The target was the Halobacterial output domain-containing protein from Natrinema.

Target sequence: MPVVSPVQTKLPSIAIVESVAAHEGVDPVDLEVPLYDVIDPDALDTLLQGASKDEPTEPLEIEFTYVGYDVTVTRDGAVHVTESG

Starting minibinder: QNKHSIKGVDSYIVVREGKNIFEAYFDKNGKILEMYAEAYSERGAEIKKEFMKQVARVMARLQ

Predicted structure:
């Protein structure tokens, strides 16, 4: 079970889908709701990766709801997924 | 944080970088219940631009 990997070369949008799919116990392609239906993955990746190219010193955090989960993504590419309750 | 105090929240998006905090909370139909989007710098204005695109996208999609 690939839980958490500090994968700096992987797009944040891909990491989110993989983490949520792992919580659901399915393959990413079998998720009922694609990430694109909830948030524009290109804009998400732009916000996170653009910040890293500029060597920002400020912490950056994006949090949103996806498939009944609270998803948090930070600049270092860490993805945290918890059920919304 | 505010998602717990706002009634009817079905989904939300929060972006935070330093003092720049952008929050939008939506009901099950994609309507905005509350939104906070104050930019304090040029970097904040760039984030706000992308954030507002996401808000518009949610409103168009979740109807």

All structures and outcomes described here were computed, and none was confirmed by experiment.

## Candidate 1: position 57

Changing the binder's R to K at position 57 left the prediction about level with the starting design. On the binder's helix, R57 had rested against target Y36 and D40 and hydrogen-bonded to the Y36 backbone. Lysine kept that bond and lay against target Y36, D37 and I39, suggesting that one long, positive side chain could stand in for another. The starting design remained the reference, the best design so far and the base for the next candidate.

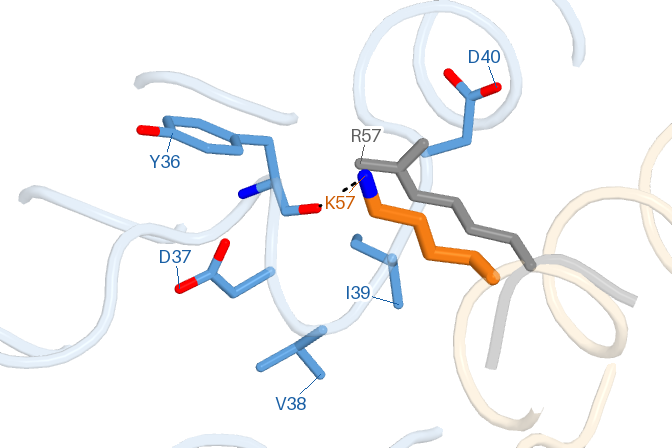
R to K at position 57, with the old side chain in gray, the new one in orange and target residues Y36 through D40 in blue. Throughout, dashed lines are the polar contacts of just the one model drawn; the text goes by what most predictions agree on, which may be fewer bonds.

## Candidate 2: position 15

V to I at position 15 came out ahead in the prediction and became the new reference. This position lies in the binder's first strand, which paired backbone to backbone with a target strand. Both valine and isoleucine leaned on target I62. The extra carbon may have filled that hydrophobic spot better, although no new contact appeared to explain the gain.

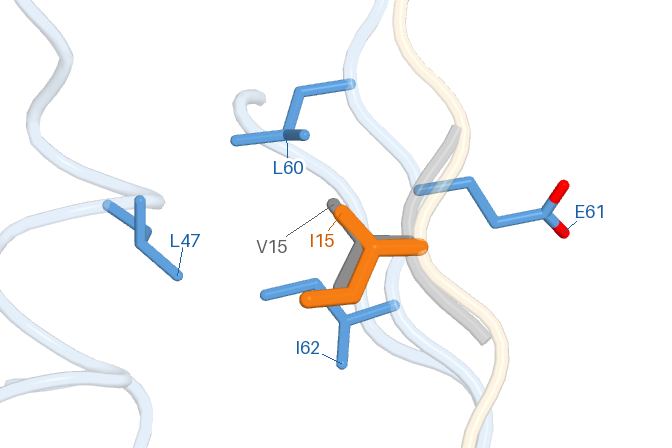
V to I at position 15, beside target L47, L60, E61 and I62.

## Candidate 3: positions 13 and 54

Together, I to K at position 13 and Q to N at position 54 were expected to hurt, and neither was kept. On the binder's helix, N54 preserved glutamine's contact with target I39 and its hydrogen bond to the D40 backbone. In the first strand, I13 had only grazed target I39, E63 and F64, whereas lysine bonded to the target's V38 backbone. Placing a charge near hydrophobic residues may have cost more than that bond returned, but neither substitution was tested alone.

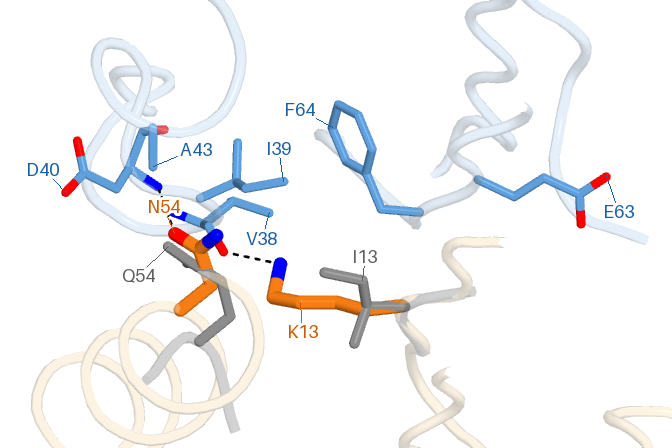
Q to N at position 54 and I to K at position 13, near target V38, I39, D40 and F64.

## Candidate 4: positions 16 and 17

Pairing R to L at position 16 with E to D at position 17 put this candidate behind in the prediction, so the reference stood. Binder L16 retained the strand's hydrogen bond to target E61, which involves only backbone atoms. Next door, binder E17 had lain against target E58 and L60 and formed a salt bridge with R75. Aspartate, one carbon shorter, kept only L60, making lost reach a plausible part of the cost.

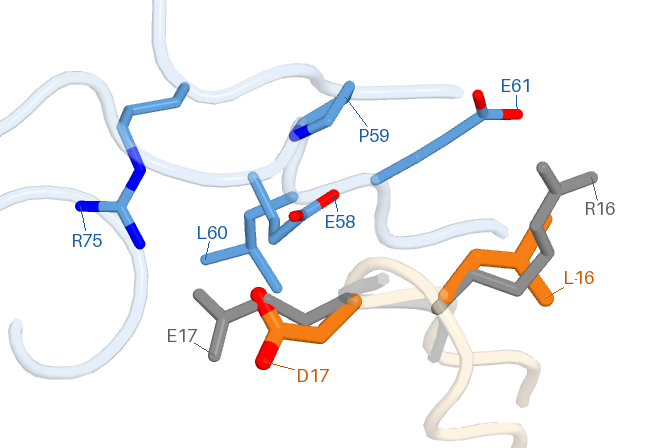
E to D at position 17 and R to L at position 16, with target E58, L60, E61 and R75.

## Candidate 5: positions 1 and 10

Q to N at position 1 and D to G at position 10 made little difference to the prediction and were not carried forward. At the binder's tip, N1 traded glutamine's faint contact with target D70 for a hydrogen bond to E63. Position 10 skimmed target T65 either way. A new bond at a chain end, which is often mobile and exposed to water, may be worth little.

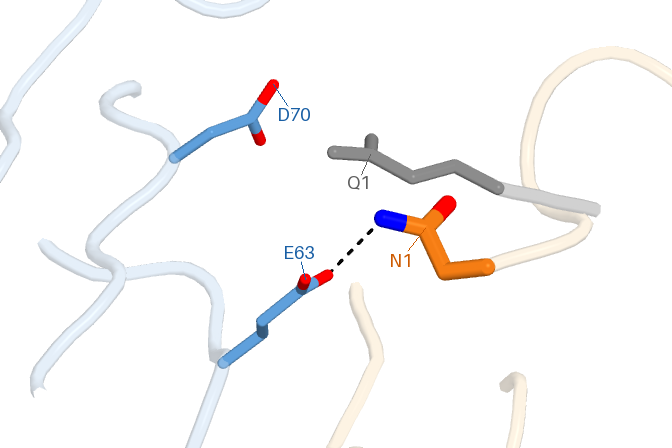
Q to N at position 1, near target E63 and D70.

## Candidate 6: position 12

With Y to K at position 12, the prediction came out about even, and the reference kept its tyrosine. In the binder's first strand, Y12 had spread across target E63, F64, T65 and D70, hydrogen-bonding to both acids. Lysine gave up the packing against F64 and T65 but formed salt bridges with those acids and preserved the backbone pairing with T65. Charge attraction apparently made up for the missing ring.

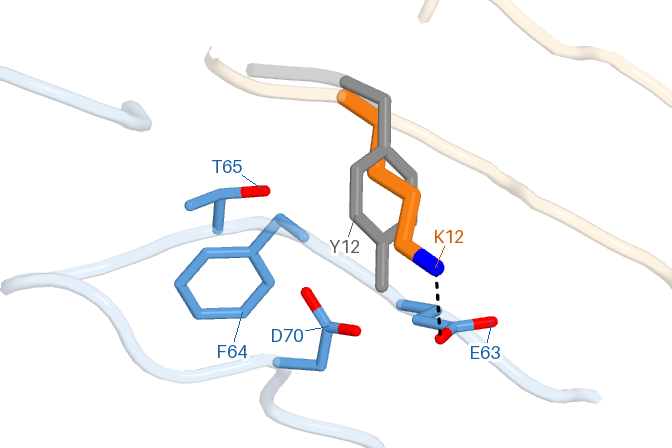
Y to K at position 12, facing target E63, F64, T65 and D70.

## Candidate 7: positions 12 and 15

Y to W at position 12 plus I to E at position 15 fell far behind in the prediction and was discarded. The binder could not be placed reliably, leaving no new contacts to interpret. Glutamate would put a charge where isoleucine had met target I62, and bulky tryptophan might not reproduce tyrosine's bonds to target E63 and D70. Either could have disrupted the strand pairing.

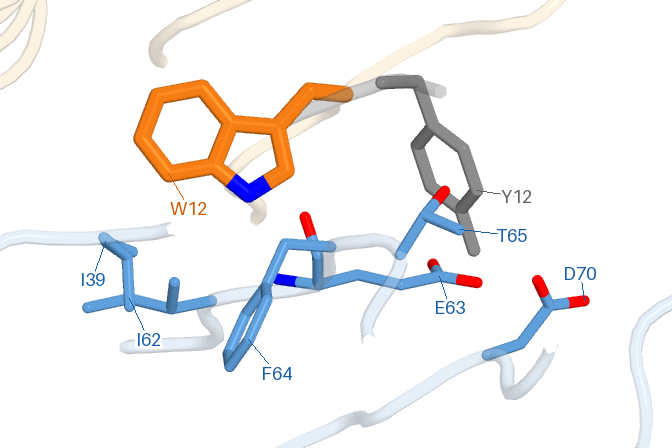
Y to W at position 12, with the variant overlaid on the reference's pose near target E63, F64, T65 and D70.

## Candidate 8: positions 3 and 17

The combination of K to E at position 3 and E to D at position 17 was expected to hurt and was set aside. K3, in the binder's opening loop, had formed a salt bridge with target D70, while glutamate found no lasting partner. Binder D17 again touched target L60 but missed E58 and R75. Losing either charge pair could have contributed.

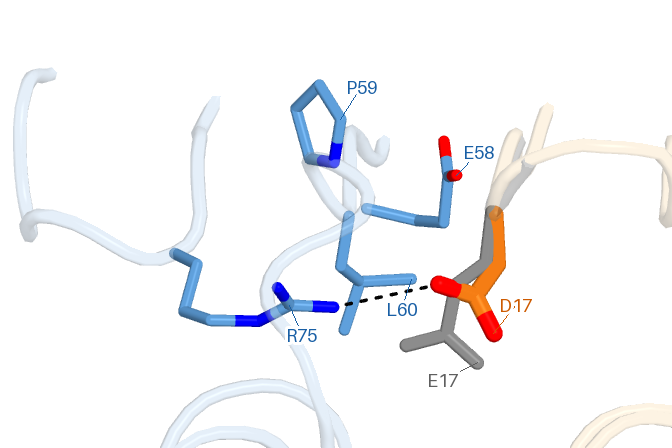
E to D at position 17, alongside target E58, P59, L60 and R75.

## Candidate 9: positions 15 and 17

I to V at position 15, together with E to D at position 17, came out behind in the prediction, leaving the reference unchanged. Valine still met target I62, though it undid the earlier favorable substitution. Aspartate once more lost the bridge to target R75 and now sat near the like charge of target E55. Every candidate with D17 had trailed, but always with a second substitution present.

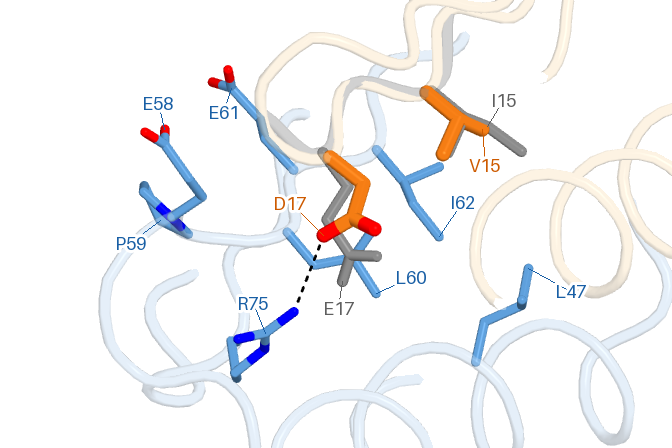
E to D at position 17 and I to V at position 15, with target E58, L60, I62 and R75.

## Candidate 10: position 18

On its own, G to L at position 18 was expected to hurt badly, so glycine stayed. Binder G18 sat in the loop just after the first strand, brushing target E58 and P59. With leucine, no dependable bound arrangement emerged. Glycine can adopt backbone angles that other residues resist, so the loop may have needed that freedom, or simply lacked room for a side chain.

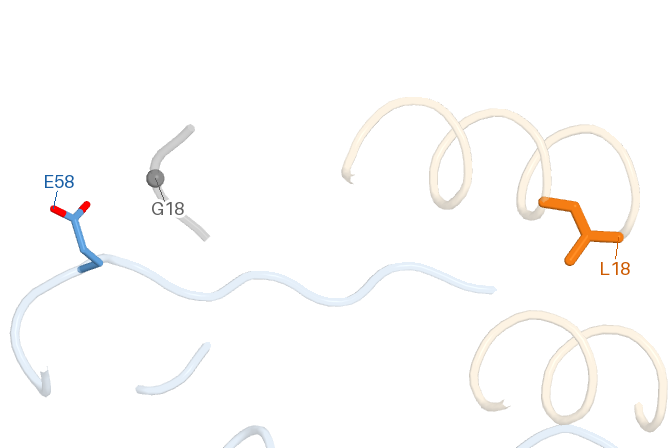
G to L at position 18, with the variant superimposed on the reference's pose beside target E58.

## Candidate 11: positions 13 and 50

I to L at position 13 and E to F at position 50 together came out ahead in the prediction, and both entered the reference. Binder L13, like isoleucine, made only glancing contacts. On the binder's helix, E50 had rested on target L47, whereas phenylalanine covered I39, A43, L44 and L47. Binder R57 also gained contact with target V38 and a salt bridge to D40. Matching a nonpolar ring to a hydrophobic patch seemed the likeliest explanation, though the substitutions were not separated.

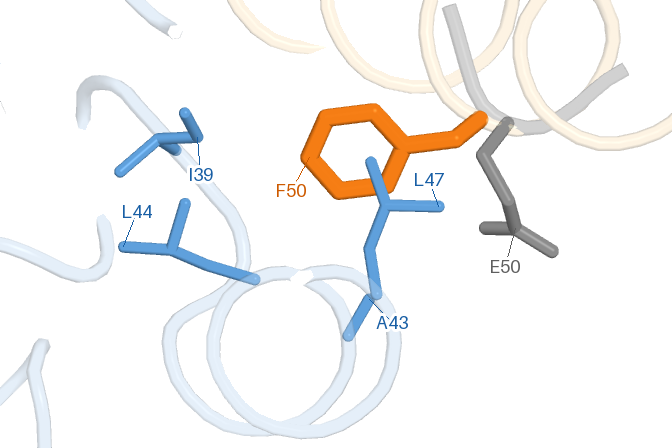
E to F at position 50, against target I39, A43, L44 and L47.

## Candidate 12: positions 3 and 12

The prediction put K to L at position 3 with Y to F at position 12 far behind, and both were dropped. Leucine lost the salt bridge to target D70. Phenylalanine, lacking tyrosine's hydroxyl, lost the hydrogen bonds to target E63 and D70 and settled against V38 and F64.

The binder's strand also seemed to slip. Its S11 took over the backbone pairing with target T65, while its V14 and I15 let go of target E63 and I62, respectively. The polar links from positions 3 and 12 may together have held the strands in register.

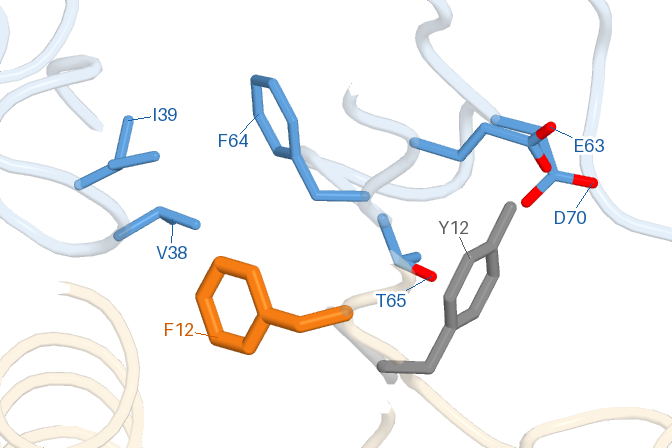
Y to F at position 12, among target V38, E63, F64, T65 and D70.

## Candidate 13: positions 34 and 48

E to K at position 34 and K to R at position 48 were jointly expected to help, and this candidate became the reference. Neither position, in the binder's third strand and helix respectively, touched the target consistently before or after. Binder R61 picked up target V33, but the contacts offered little explanation otherwise. One possibility is that a more positive binder suited this acid-rich target.

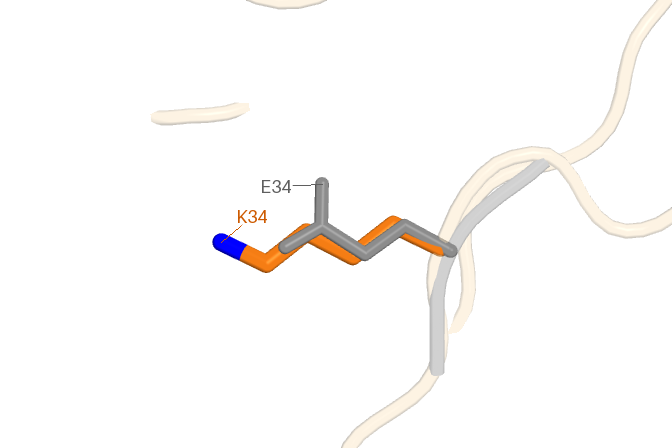
E to K at position 34, with no target residue near enough to show.

## Candidate 14: positions 13 and 50

A candidate carrying L to I at position 13 and F to D at position 50 landed behind in the prediction and was not kept. Isoleucine sat more snugly against target I39 and F64 than leucine had. Aspartate, however, abandoned the patch of target I39, A43, L44 and L47. The result was consistent with that surface preferring a large hydrophobic partner to a short, charged one.

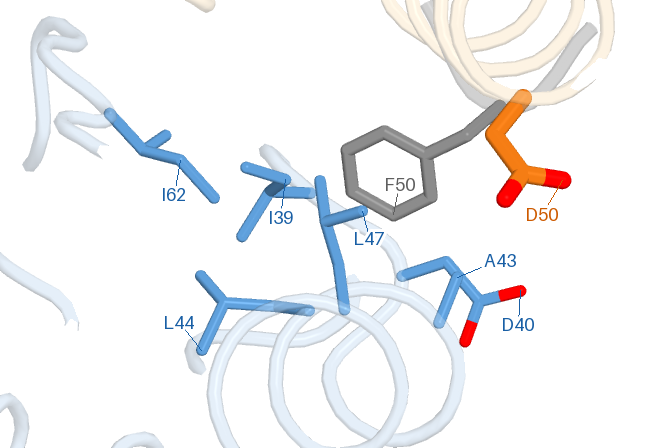
F to D at position 50, near target I39, A43, L44 and L47.

## Candidate 15: positions 11 and 50

S to P at position 11, combined with F to D at position 50, was expected to hurt severely, and the reference held. Aspartate made only fleeting contact with target A43 and L47, while proline loosened serine's contact with target T65. Proline also fits poorly in most strands, so strain beside binder Y12 may have added to the cost of uncovering the hydrophobic patch.

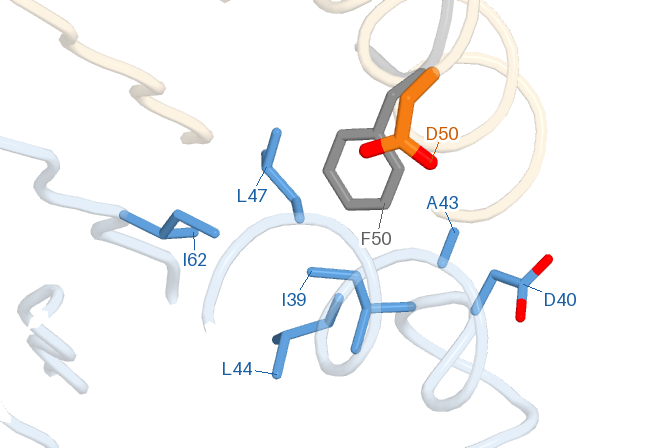
F to D at position 50, with target I39, D40, A43, L44, L47 and I62.

## Candidate 16: positions 1 and 17

Q to F at position 1 and E to F at position 17 came out behind in the prediction and were left out. Binder position 1 had no stable contact in either form. F17 still lay against target E58 and L60 but could not form the salt bridge to R75. This suggested that glutamate's charge mattered in addition to its packing.

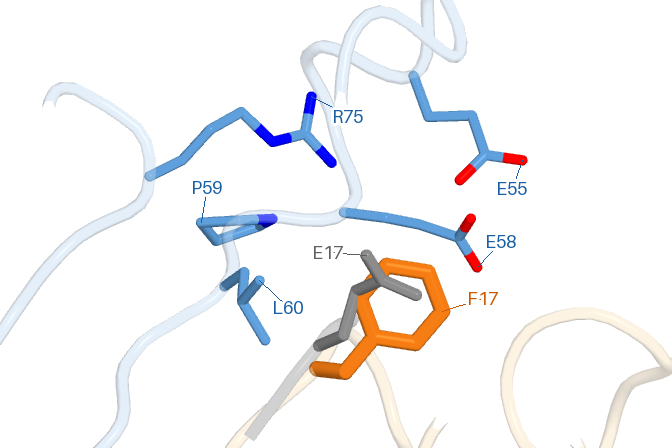
E to F at position 17, beside target E55, E58, L60 and R75.

## Candidate 17: positions 13 and 57

With L to K at position 13 and R to H at position 57, the design dropped far behind in the prediction, so neither was adopted. Binder K13 again bonded to the target's V38 backbone, bringing a charge into largely nonpolar surroundings. Binder R57 had stretched along target Y36 through D40 and formed a salt bridge with D40. Histidine, shorter and mostly neutral, offered only hydrogen bonds to the Y36 and D37 backbone. Both substitutions plausibly contributed.

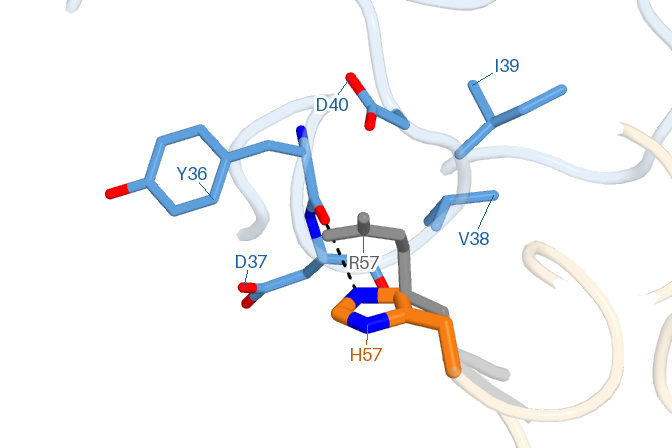
R to H at position 57, along target Y36 through D40.

## Candidate 18: positions 17 and 58

Combining E to K at position 17 with V to W at position 58 was expected to hurt, and the reference stayed as it was. Lysine exchanged the salt bridge to target R75 for one to target E58, also bonding to that residue's backbone. On the binder's helix, W58 touched target V38 just as valine had, while neighboring R57 lost its packing against target D37 and V38. The new charge pair may have been a poor trade, or tryptophan may have crowded the arginine.

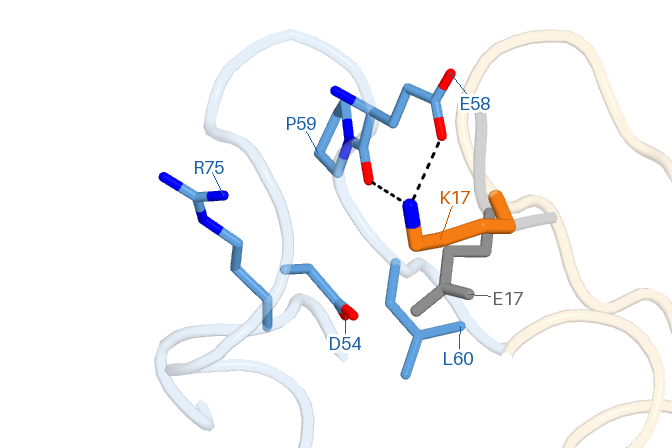
E to K at position 17, near target D54, E58, L60 and R75.

## Candidate 19: position 13

L to W at position 13 came out behind in the prediction, so leucine was retained. Tryptophan pressed against target I39, I62 and F64, which leucine had only skimmed, but binder F50 and Q54 both lost contact with I39. The large ring seemed to win its contacts at its neighbors' expense.

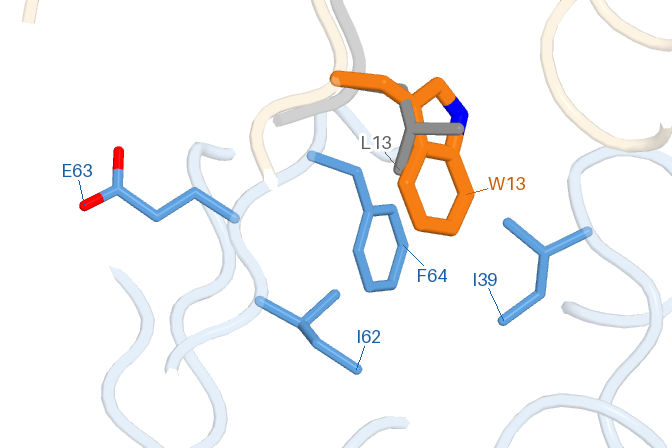
L to W at position 13, among target I39, I62, E63 and F64.

## The final design

Candidate 13 was the best overall and came out far ahead of the starting design in the prediction. It carried I to L at position 13, V to I at position 15, E to K at position 34, K to R at position 48 and E to F at position 50.

Final sequence: QNKHSIKGVDSYLVIREGKNIFEAYFDKNGKILKMYAEAYSERGAEIRKFFMKQVARVMARLQ

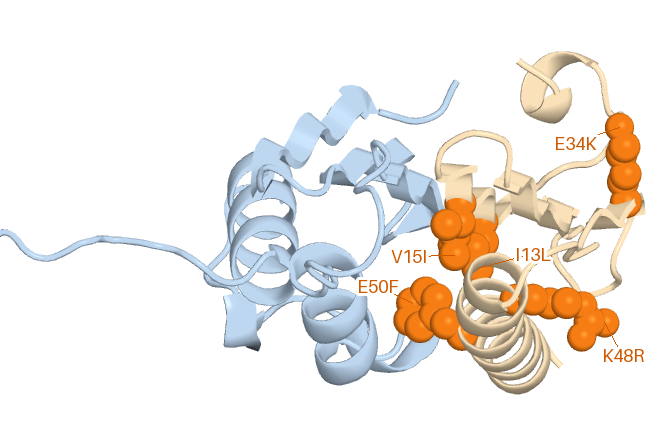
The whole final complex, with the target in pale blue, the binder in pale orange and side chains that differ from the start as orange spheres.

## What this target wants from a binder

The predictions favored a binder whose backbone at positions 12, 14, 16 and 18 paired with target T65, E63, E61 and P59. Position 12 did best with a side chain able to bond to target E63 and D70, either tyrosine or lysine. Isoleucine was preferred to valine at 15, against target I62, and a medium-sized hydrophobic residue suited 13. Salt bridges from binder K3 to target D70 and from binder E17 to target R75 appeared worth keeping, although neither position was changed alone.

On the binder's helix, the favored design had phenylalanine at 50 over target I39, A43, L44 and L47, and a long, positive residue at 57 along target Y36 through D40. Binder Q54, V58 and R61 completed that face. Extra positive charge away from the interface may also have helped.

The predictions argued against leucine in place of glycine at 18 and tryptophan at 13. With less certainty, because the substitutions came in pairs, they also disfavored lysine at 13, acids at 15 or 50, proline at 11, purely nonpolar or bulkier rings at 12, histidine at 57, and replacing the glutamate at 17.